# Designing a nanobody against a RICIN domain

A surface made largely of polar loops poses a chemical problem: a binder must displace water from amides, hydroxyls and exposed backbone, then compensate for the hydrogen bonds lost. Here that surface belongs to a RICIN domain-containing protein from Streptomyces. All structures and binding outcomes below are computed, not measured.

Target sequence: MPAVLAGGVYRLICAQSGKALDNGNIGNDGSPIIQSTANGGSPQQWTVTDLGHGYYKLVCVRSGEALDDNNSTSDSGVMVQKTDNGSHQQQWAVTALGNGAFRIINRHSGKALDNANNGADNTQVIQWTPNGGAPQQWNMTKVG

Starting nanobody: EVQLVESGGGLVQAGGSLRLSCVASGIDVSKTLMAWYRQPPGNERDWVATILRGSTNYADSVKGRFTVSRDNAKNTLYLQMNSLEPEDTATYYCWDQRNNIWGQGTLVTVSS

Here is the predicted structure of the unmutated complex.
């Protein structure tokens, strides 16, 4: 599988809401990841590391913690930040969609990162069965 | 105006149970993402549980011990807390995600 992203720091903007993937400006382990109005701050900056074999790790700059599926395989499972542990719960397949956006699929659950089809700030980001809809489309812009 | 009022906190021995209530006004708890958070003394608020429609999610520290639910007729959110331990001591808050409104909290103290 060809790599679709260079390593670096990214902002992730949901196509449905125009909002950024955000750690809630909190360092607590296990805290939900949300969407919020884009502001360029470190809660919205994600260090993306290519792990090989089509998988990536996403670590929030603010907390140093990895995007994690909360050990859930269910639709509507809430995504969290957790200490980087190398698990499949923290590994994400990132696929270009051809329109400039990406689908982001959890290795453990096979589910897509999804904004719950909700345009509001502070919406907890979930996982959901991949369906290609705008709630599952993420514009990834390298910022560092 | 959205208001959330928590109740049901108190002193309980380790191993015991409590049920917290959050009575909402100005919103419909059945149509909104609602959550419980807790703030241990001297610490930041920690996420406890989330309910949206029929879907519930829990922090690892409370999975299997706590259950979030709601009574739509009473517009009330509940947190059933079983097998309580001293580390569960905190002020518990309910949260309305859409309006970003918090209740005033209810204190739970778990004694050893």
């Amino acid at each position: 599988m060809p790599a679709v992203l260079a390593g670096g720091v990214y902002r992730l903007i949901c196509a449905q809401s125009g909002k950024a993937l955000d750690n809630g400006n909190i360092g607590n382990d296990g805290s939900p990841i949300i969407q919020s109005t884009a502001n360029g701050g470190s809660p919205q900056q994600w260090t993306v590391t290519d792990l090989g074999h089509g998988y990536y790790k996403l670590v929030c700059v603010r907390s140093g913690e990895a995007l994690d599926d909360n050990n859930s395989t269910s639709d509507s499972g809430v995504m969290v930040q957790k200490t980087d542990n190398g698990s499949h719960q923290q590994q994400w397949a990132v696929t270009a969609l051809g329109n400039g956006a990406f689908r982001i699929i959890n290795r453990h659950s096979g589910k897509a990162l999804d904004n719950a089809n909700n345009g509001a700030d502070n919406t907890q980001v979930i996982q959901w069965t991949p369906n290609g809809g705008a709630p599952q489309q993420w514009n990834m812009t390298k910022v560092g | 105006e959205v208001q959330l009022v928590e109740s049901g906190g108190g002193l309980v021995q380790a191993g015991g149970s409590l049920r917290l209530s959050c009575v909402a006004s100005g919103i419909d708890v059945s149509k909104t993402l609602m959550a419980w958070y807790r703030q241990p003394p001297g610490n930041e608020r920690d996420w406890v549980a989330t309910i949206l429609r029929g879907s519930t999610n829990y922090a690892d520290s409370v999975k299997g011990r706590f259950t979030v639910s709601r009574d739509n007729a009473k517009n009330t959110l509940y947190l059933q807390m079983n097998s309580l331990e001293p580390e569960d001591t905190a002020t518990y808050y309910c949260w309305d995600q859409r309006n970003n409104i918090w209740g005033q909290g209810t204190l739970v103290t778990v004694s050893s």

Numbering is sequential along each chain, without an antibody scheme. The binder starts out touching the target through its framework and its three variable loops, CDR1, CDR2 and CDR3. Each variant is made from, and compared with, the running best, initially the starting nanobody. All edits are in the binder.

## CDR2 and the target's loops

Q: Would Thr50Gln likely compromise the binder's hold on the target?

A: Yes, severely, by prediction. Binder Thr50 rests against target Gln124 and hydrogen-bonds to it. The variant cannot be placed reliably, so its contacts are unknown, but the longer glutamine may overshoot that partner.

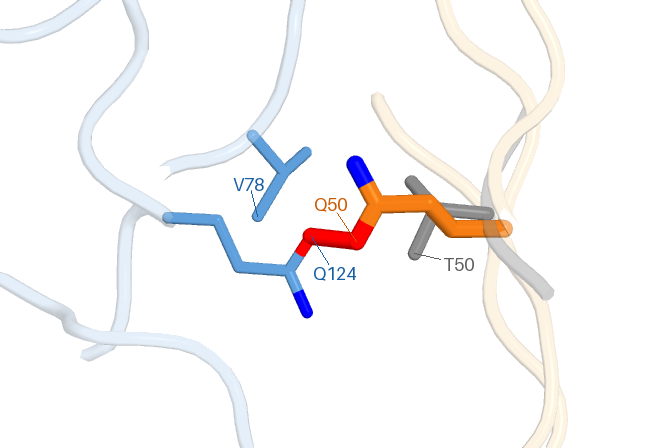
Thr50Gln beside target Val78 and Gln124, with the old side chain gray, the new one orange and target residues blue. Throughout, dashed lines are the polar contacts of just the one model drawn; some don't hold up in repeat predictions, and the text doesn't count them.

Q: Is complex formation favoured or disfavoured by Asn57Gln?

A: Disfavoured, as modelled. Binder Asn57 hydrogen-bonds to the backbone of target Ser76 and Val78 and lies against Gly77 and Val78. No dependable arrangement emerges with glutamine, whose extra methylene may misalign the amide.

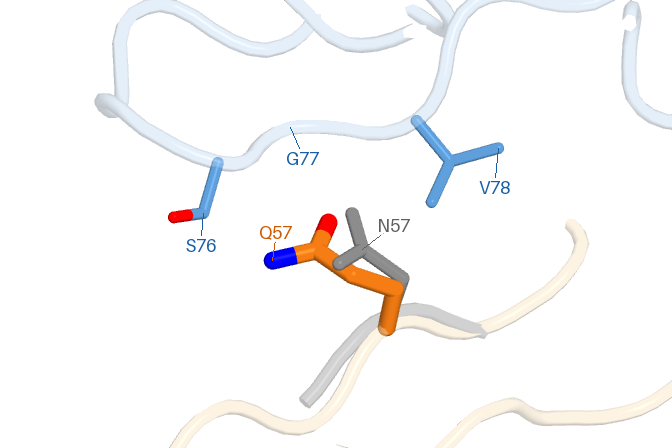
Asn57Gln beside target Ser76, Gly77 and Val78.

Q: Any binding penalty from Ser55Pro?

A: Yes, a large predicted penalty. Binder Ser55 only grazes target Asp75 and Ser76, so lost contacts explain little. The variant's placement is uncertain; proline may distort CDR2 by restricting its backbone.

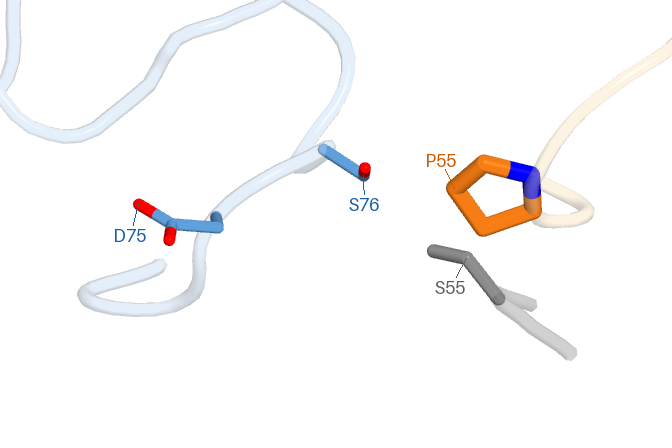
Ser55Pro near target Asp75 and Ser76.

Q: Does Asn57Tyr improve complementarity at the interface?

A: No, computed binding worsens greatly. The edit removes the amide that bonds to the target backbone at Ser76 and Val78. The resulting complex is unresolved, but a ring is plausibly too bulky here.

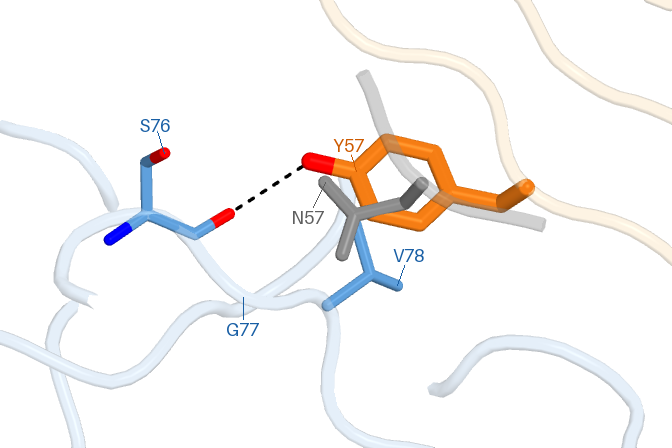
Asn57Tyr beside target Ser76, Gly77 and Val78.

Q: Would Ser55Arg+Asn57Gln likely loosen the binder's hold?

A: Yes, the expected hold is far weaker. Both edits lengthen side chains facing the target's Asp75 to Val78 loop, and no trustworthy geometry results. Asn57Gln alone costs less, suggesting that arginine adds a burden.

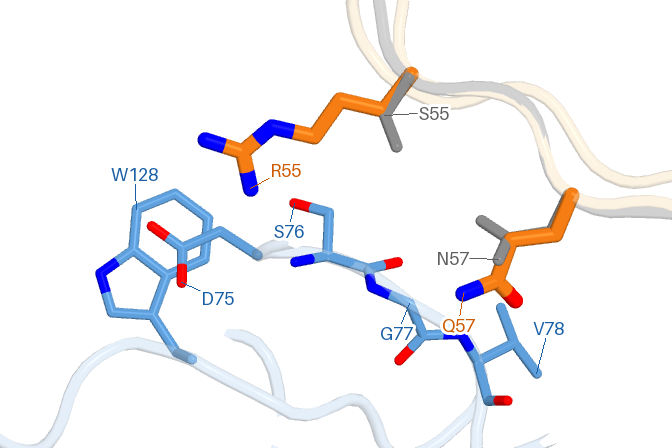
Ser55Arg+Asn57Gln laid onto the earlier design's pose, near target Asp75 to Val78 and Trp128.

## CDR3, CDR1 and the loop around target Asn122

Q: Does Trp95Phe+Asn100Ala favour or disfavour complex formation?

A: It strongly disfavours it, by prediction. In CDR3, Trp95 leans on target Asn122, which binder Asn100 merely brushes. New contacts cannot be assigned. Shrinking the ring may remove useful surface, but neither edit is tested alone.

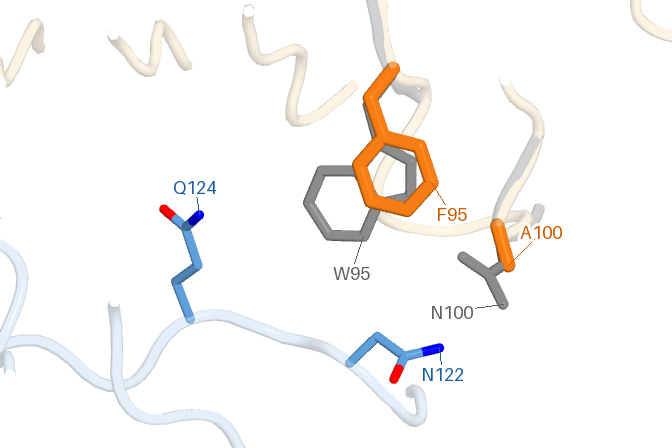
Trp95Phe+Asn100Ala laid onto the earlier design's pose, near target Asn122 and Gln124.

Q: Any binding penalty from Lys31Arg+Gln97Asn?

A: Essentially none is predicted, and no bonus either, so neither edit is kept. Binder position 31 makes no lasting contact with either side chain. At position 97, asparagine retains the hydrogen bond to target Thr123 and bonds to the backbone of Asn122 instead of Asp121. Binder Tyr37 gains a hydrogen bond to target Gln124, and binder Trp47 reaches target Val78, without net benefit.

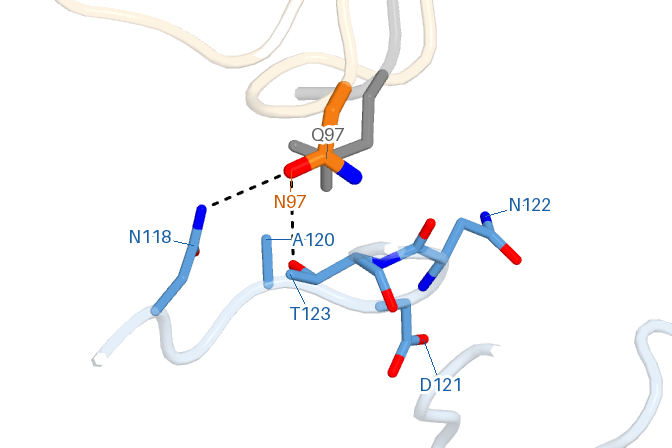
Gln97Asn among target Asn118 and Ala120 to Thr123.

Q: Does Leu33Gln make the interface more complementary?

A: Yes, modelled binding improves, and this variant becomes the running best. In CDR1, Leu33 simply lies against target Gln124. Glutamine preserves that contact and adds a hydrogen bond to the residue's backbone, probably satisfying a polar group that leucine cannot.

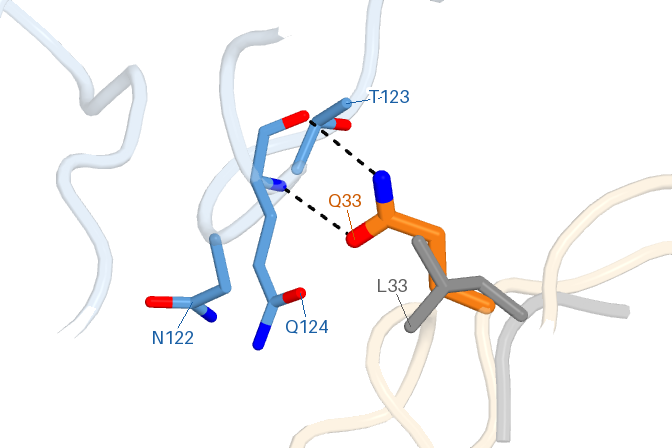
Leu33Gln beside target Asn122, Thr123 and Gln124.

## CDR2 and its neighbours, around target Val78 and Ala116

Q: Would Asn57Ser+Tyr58Ser likely compromise the hold on the target?

A: Unlikely; the predicted hold tightens, and both edits join Leu33Gln in the running best. Binder Ser57 still meets target Val78 and bonds to its backbone, while giving up Ser76 and Gly77. Binder position 58 keeps its own backbone's hydrogen bond to target Asn70, and binder Trp47 gains contact with target Val78. Smaller side chains may let the surfaces settle together, though the credit cannot be divided.

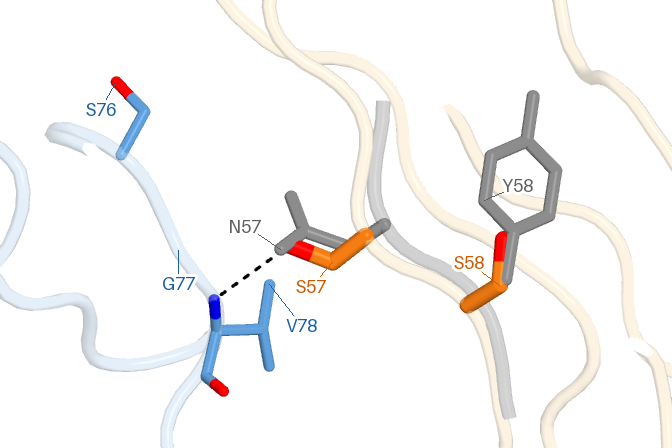
Asn57Ser+Tyr58Ser with target Ser76, Gly77 and Val78.

Q: Is complex formation favoured or disfavoured by Leu52Ile+Ser57Arg?

A: Heavily disfavoured, as computed. Binder Leu52 only skims target Ser76, Ala116 and Ile126, whereas binder Ser57 bonds to the backbone of target Val78. The variant has no reliable placement. Crowding by arginine would fit the earlier results with long side chains here.

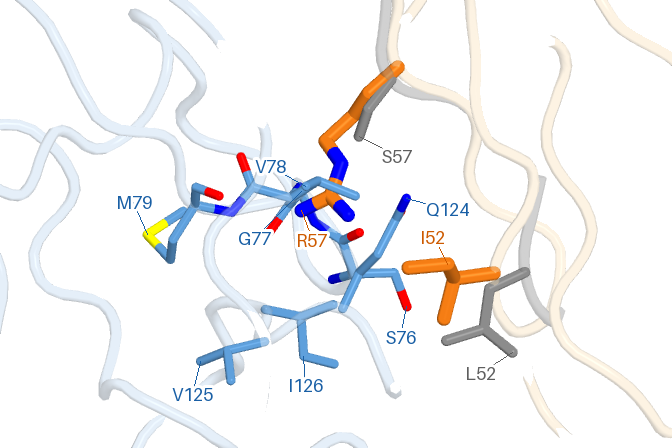
Leu52Ile+Ser57Arg laid onto the earlier design's pose, near target Ser76 to Met79 and Gln124 to Ile126.

Q: Does Ser57Thr carry a binding penalty?

A: Yes, a penalty is expected. Threonine touches target Gly77 and Val78 but loses serine's hydrogen bond to the Val78 backbone. Its added methyl group may turn the hydroxyl away.

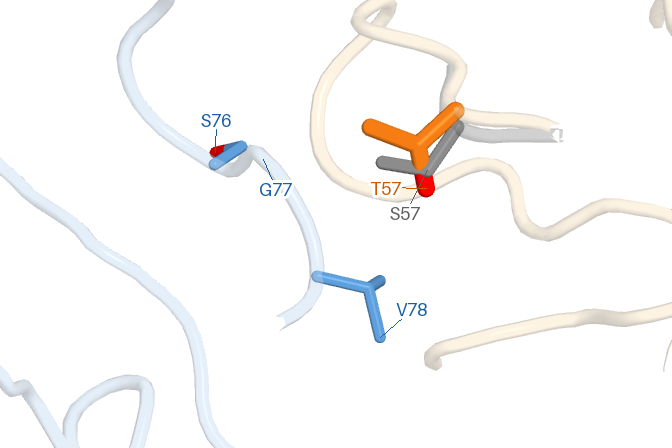
Ser57Thr beside target Ser76, Gly77 and Val78.

Q: Does Arg53Glu+Trp95Tyr improve complementarity with the target?

A: No, predicted binding worsens. Binder position 53 loses its hydrogen bond to the backbone of target Ala116. Where binder Trp95 rests against target Asn122 and Gln124, tyrosine scarcely reaches Asn122. Binder Gln97 trades its hydrogen bond to target Thr123 for bonds to Gln124 and the Asn122 backbone. Either edit could be responsible, although both variants that shrink Trp95 fare poorly.

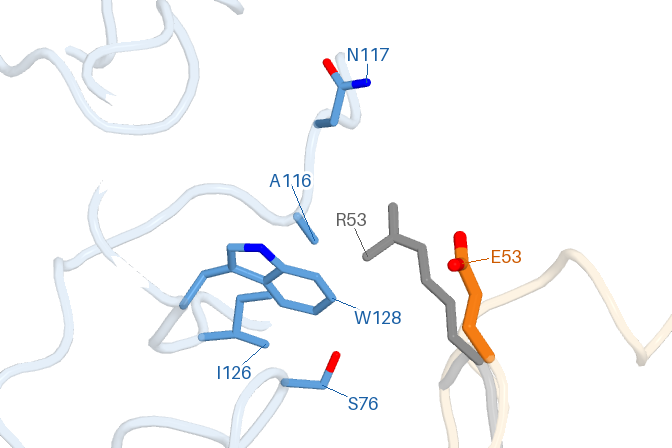
Arg53Glu near target Ala116, Asn117, Ile126 and Trp128.

Q: Would Thr50Ser+Ser57Asp likely weaken the binder's grip?

A: Yes, sharply, by prediction. Binder Thr50 contacts target Val78 and Gln124, and binder Ser57 bonds to the target's Val78 backbone; their replacements cannot be located with confidence. Serine removes a potentially useful methyl group, while aspartate may bring a charge too near backbone carbonyls.

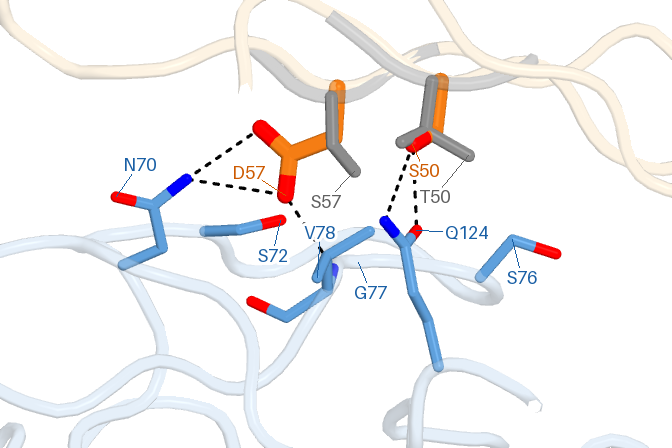
Thr50Ser+Ser57Asp with target Asn70, Ser76 to Val78 and Gln124.

Q: Is complex formation favoured or disfavoured by Leu52Ile+Arg53Asp?

A: Favoured, as modelled, and both edits enter the running best. Binder Ile52 remains in light contact with target Ser76 and Ile126, now brushing Val78 instead of Ala116. Binder Asp53 gives up arginine's bond to target Ala116 and finds no steady partner. These contacts do not explain the gain, but they suggest that bond is dispensable.

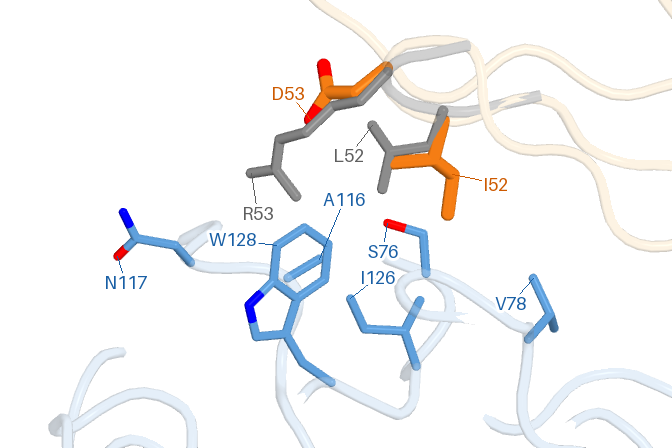
Leu52Ile+Arg53Asp near target Ser76, Val78, Ala116 and Ile126.

Q: Any binding penalty from Ser58Trp?

A: Yes, a computed penalty, so serine stays. The backbone at binder position 58 still bonds to target Asn70, but binder Lys63 no longer does. Binder Gln33 leaves target Gln124 for Asn118, while binder Gln97 picks up target Gln124. The bulky ring may act indirectly, shifting how the binder sits.

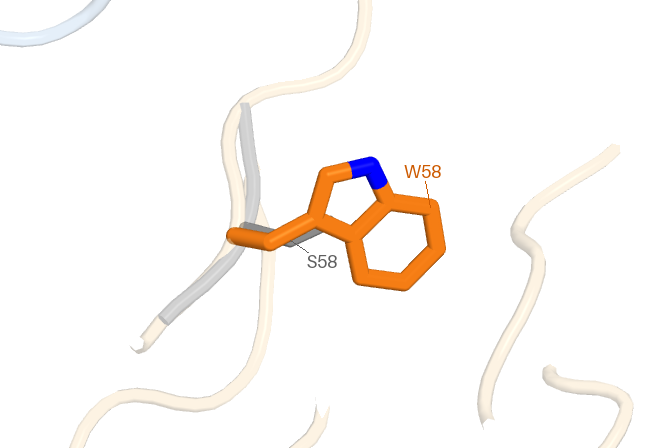
Ser58Trp, with no target residue close enough to be drawn.

## The whole interface

The overall best design carries Leu33Gln+Leu52Ile+Arg53Asp+Asn57Ser+Tyr58Ser. It is predicted to bind far better than the starting nanobody, with a confidently modelled interface.

Final sequence: EVQLVESGGGLVQAGGSLRLSCVASGIDVSKTQMAWYRQPPGNERDWVATIIDGSTSSADSVKGRFTVSRDNAKNTLYLQMNSLEPEDTATYYCWDQRNNIWGQGTLVTVSS

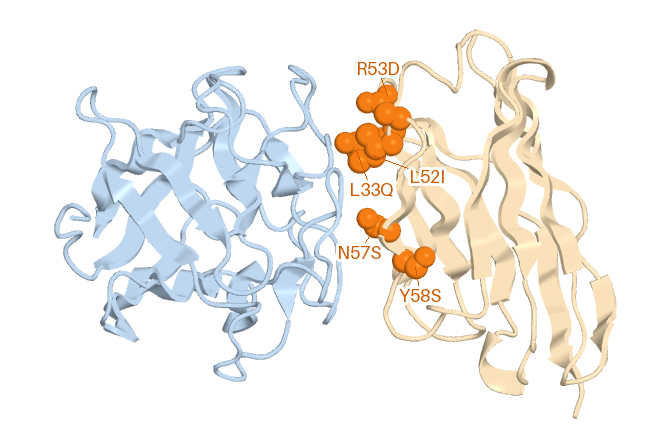
The whole final complex, target pale blue and binder pale orange, with side chains that differ from the start as orange spheres.

The predictions favour a binder that surrounds target Gln124, with hydrogen bonds from Gln33, Tyr37 and Thr50 and a broad ring at Trp95. At binder position 57, they favour a small, neutral side chain that bonds to the backbone of target Val78. An amide at binder position 97 suits target Thr123. Binder Ser57 with Ser58, and Ile52 with Asp53, are supported as pairs.

The binder's framework supplies further contacts, untested by edits: Asp46 with target Asn28, Trp47 with target Pro32, Lys63 with target Asn70, and a salt bridge from Asp60 to target Lys82.

The predictions argue against glutamine at binder position 50, proline at 55, long or bulky residues or threonine at 57, and tryptophan at 58. Less directly, paired edits warn against a charge at 57 or a smaller ring at 95.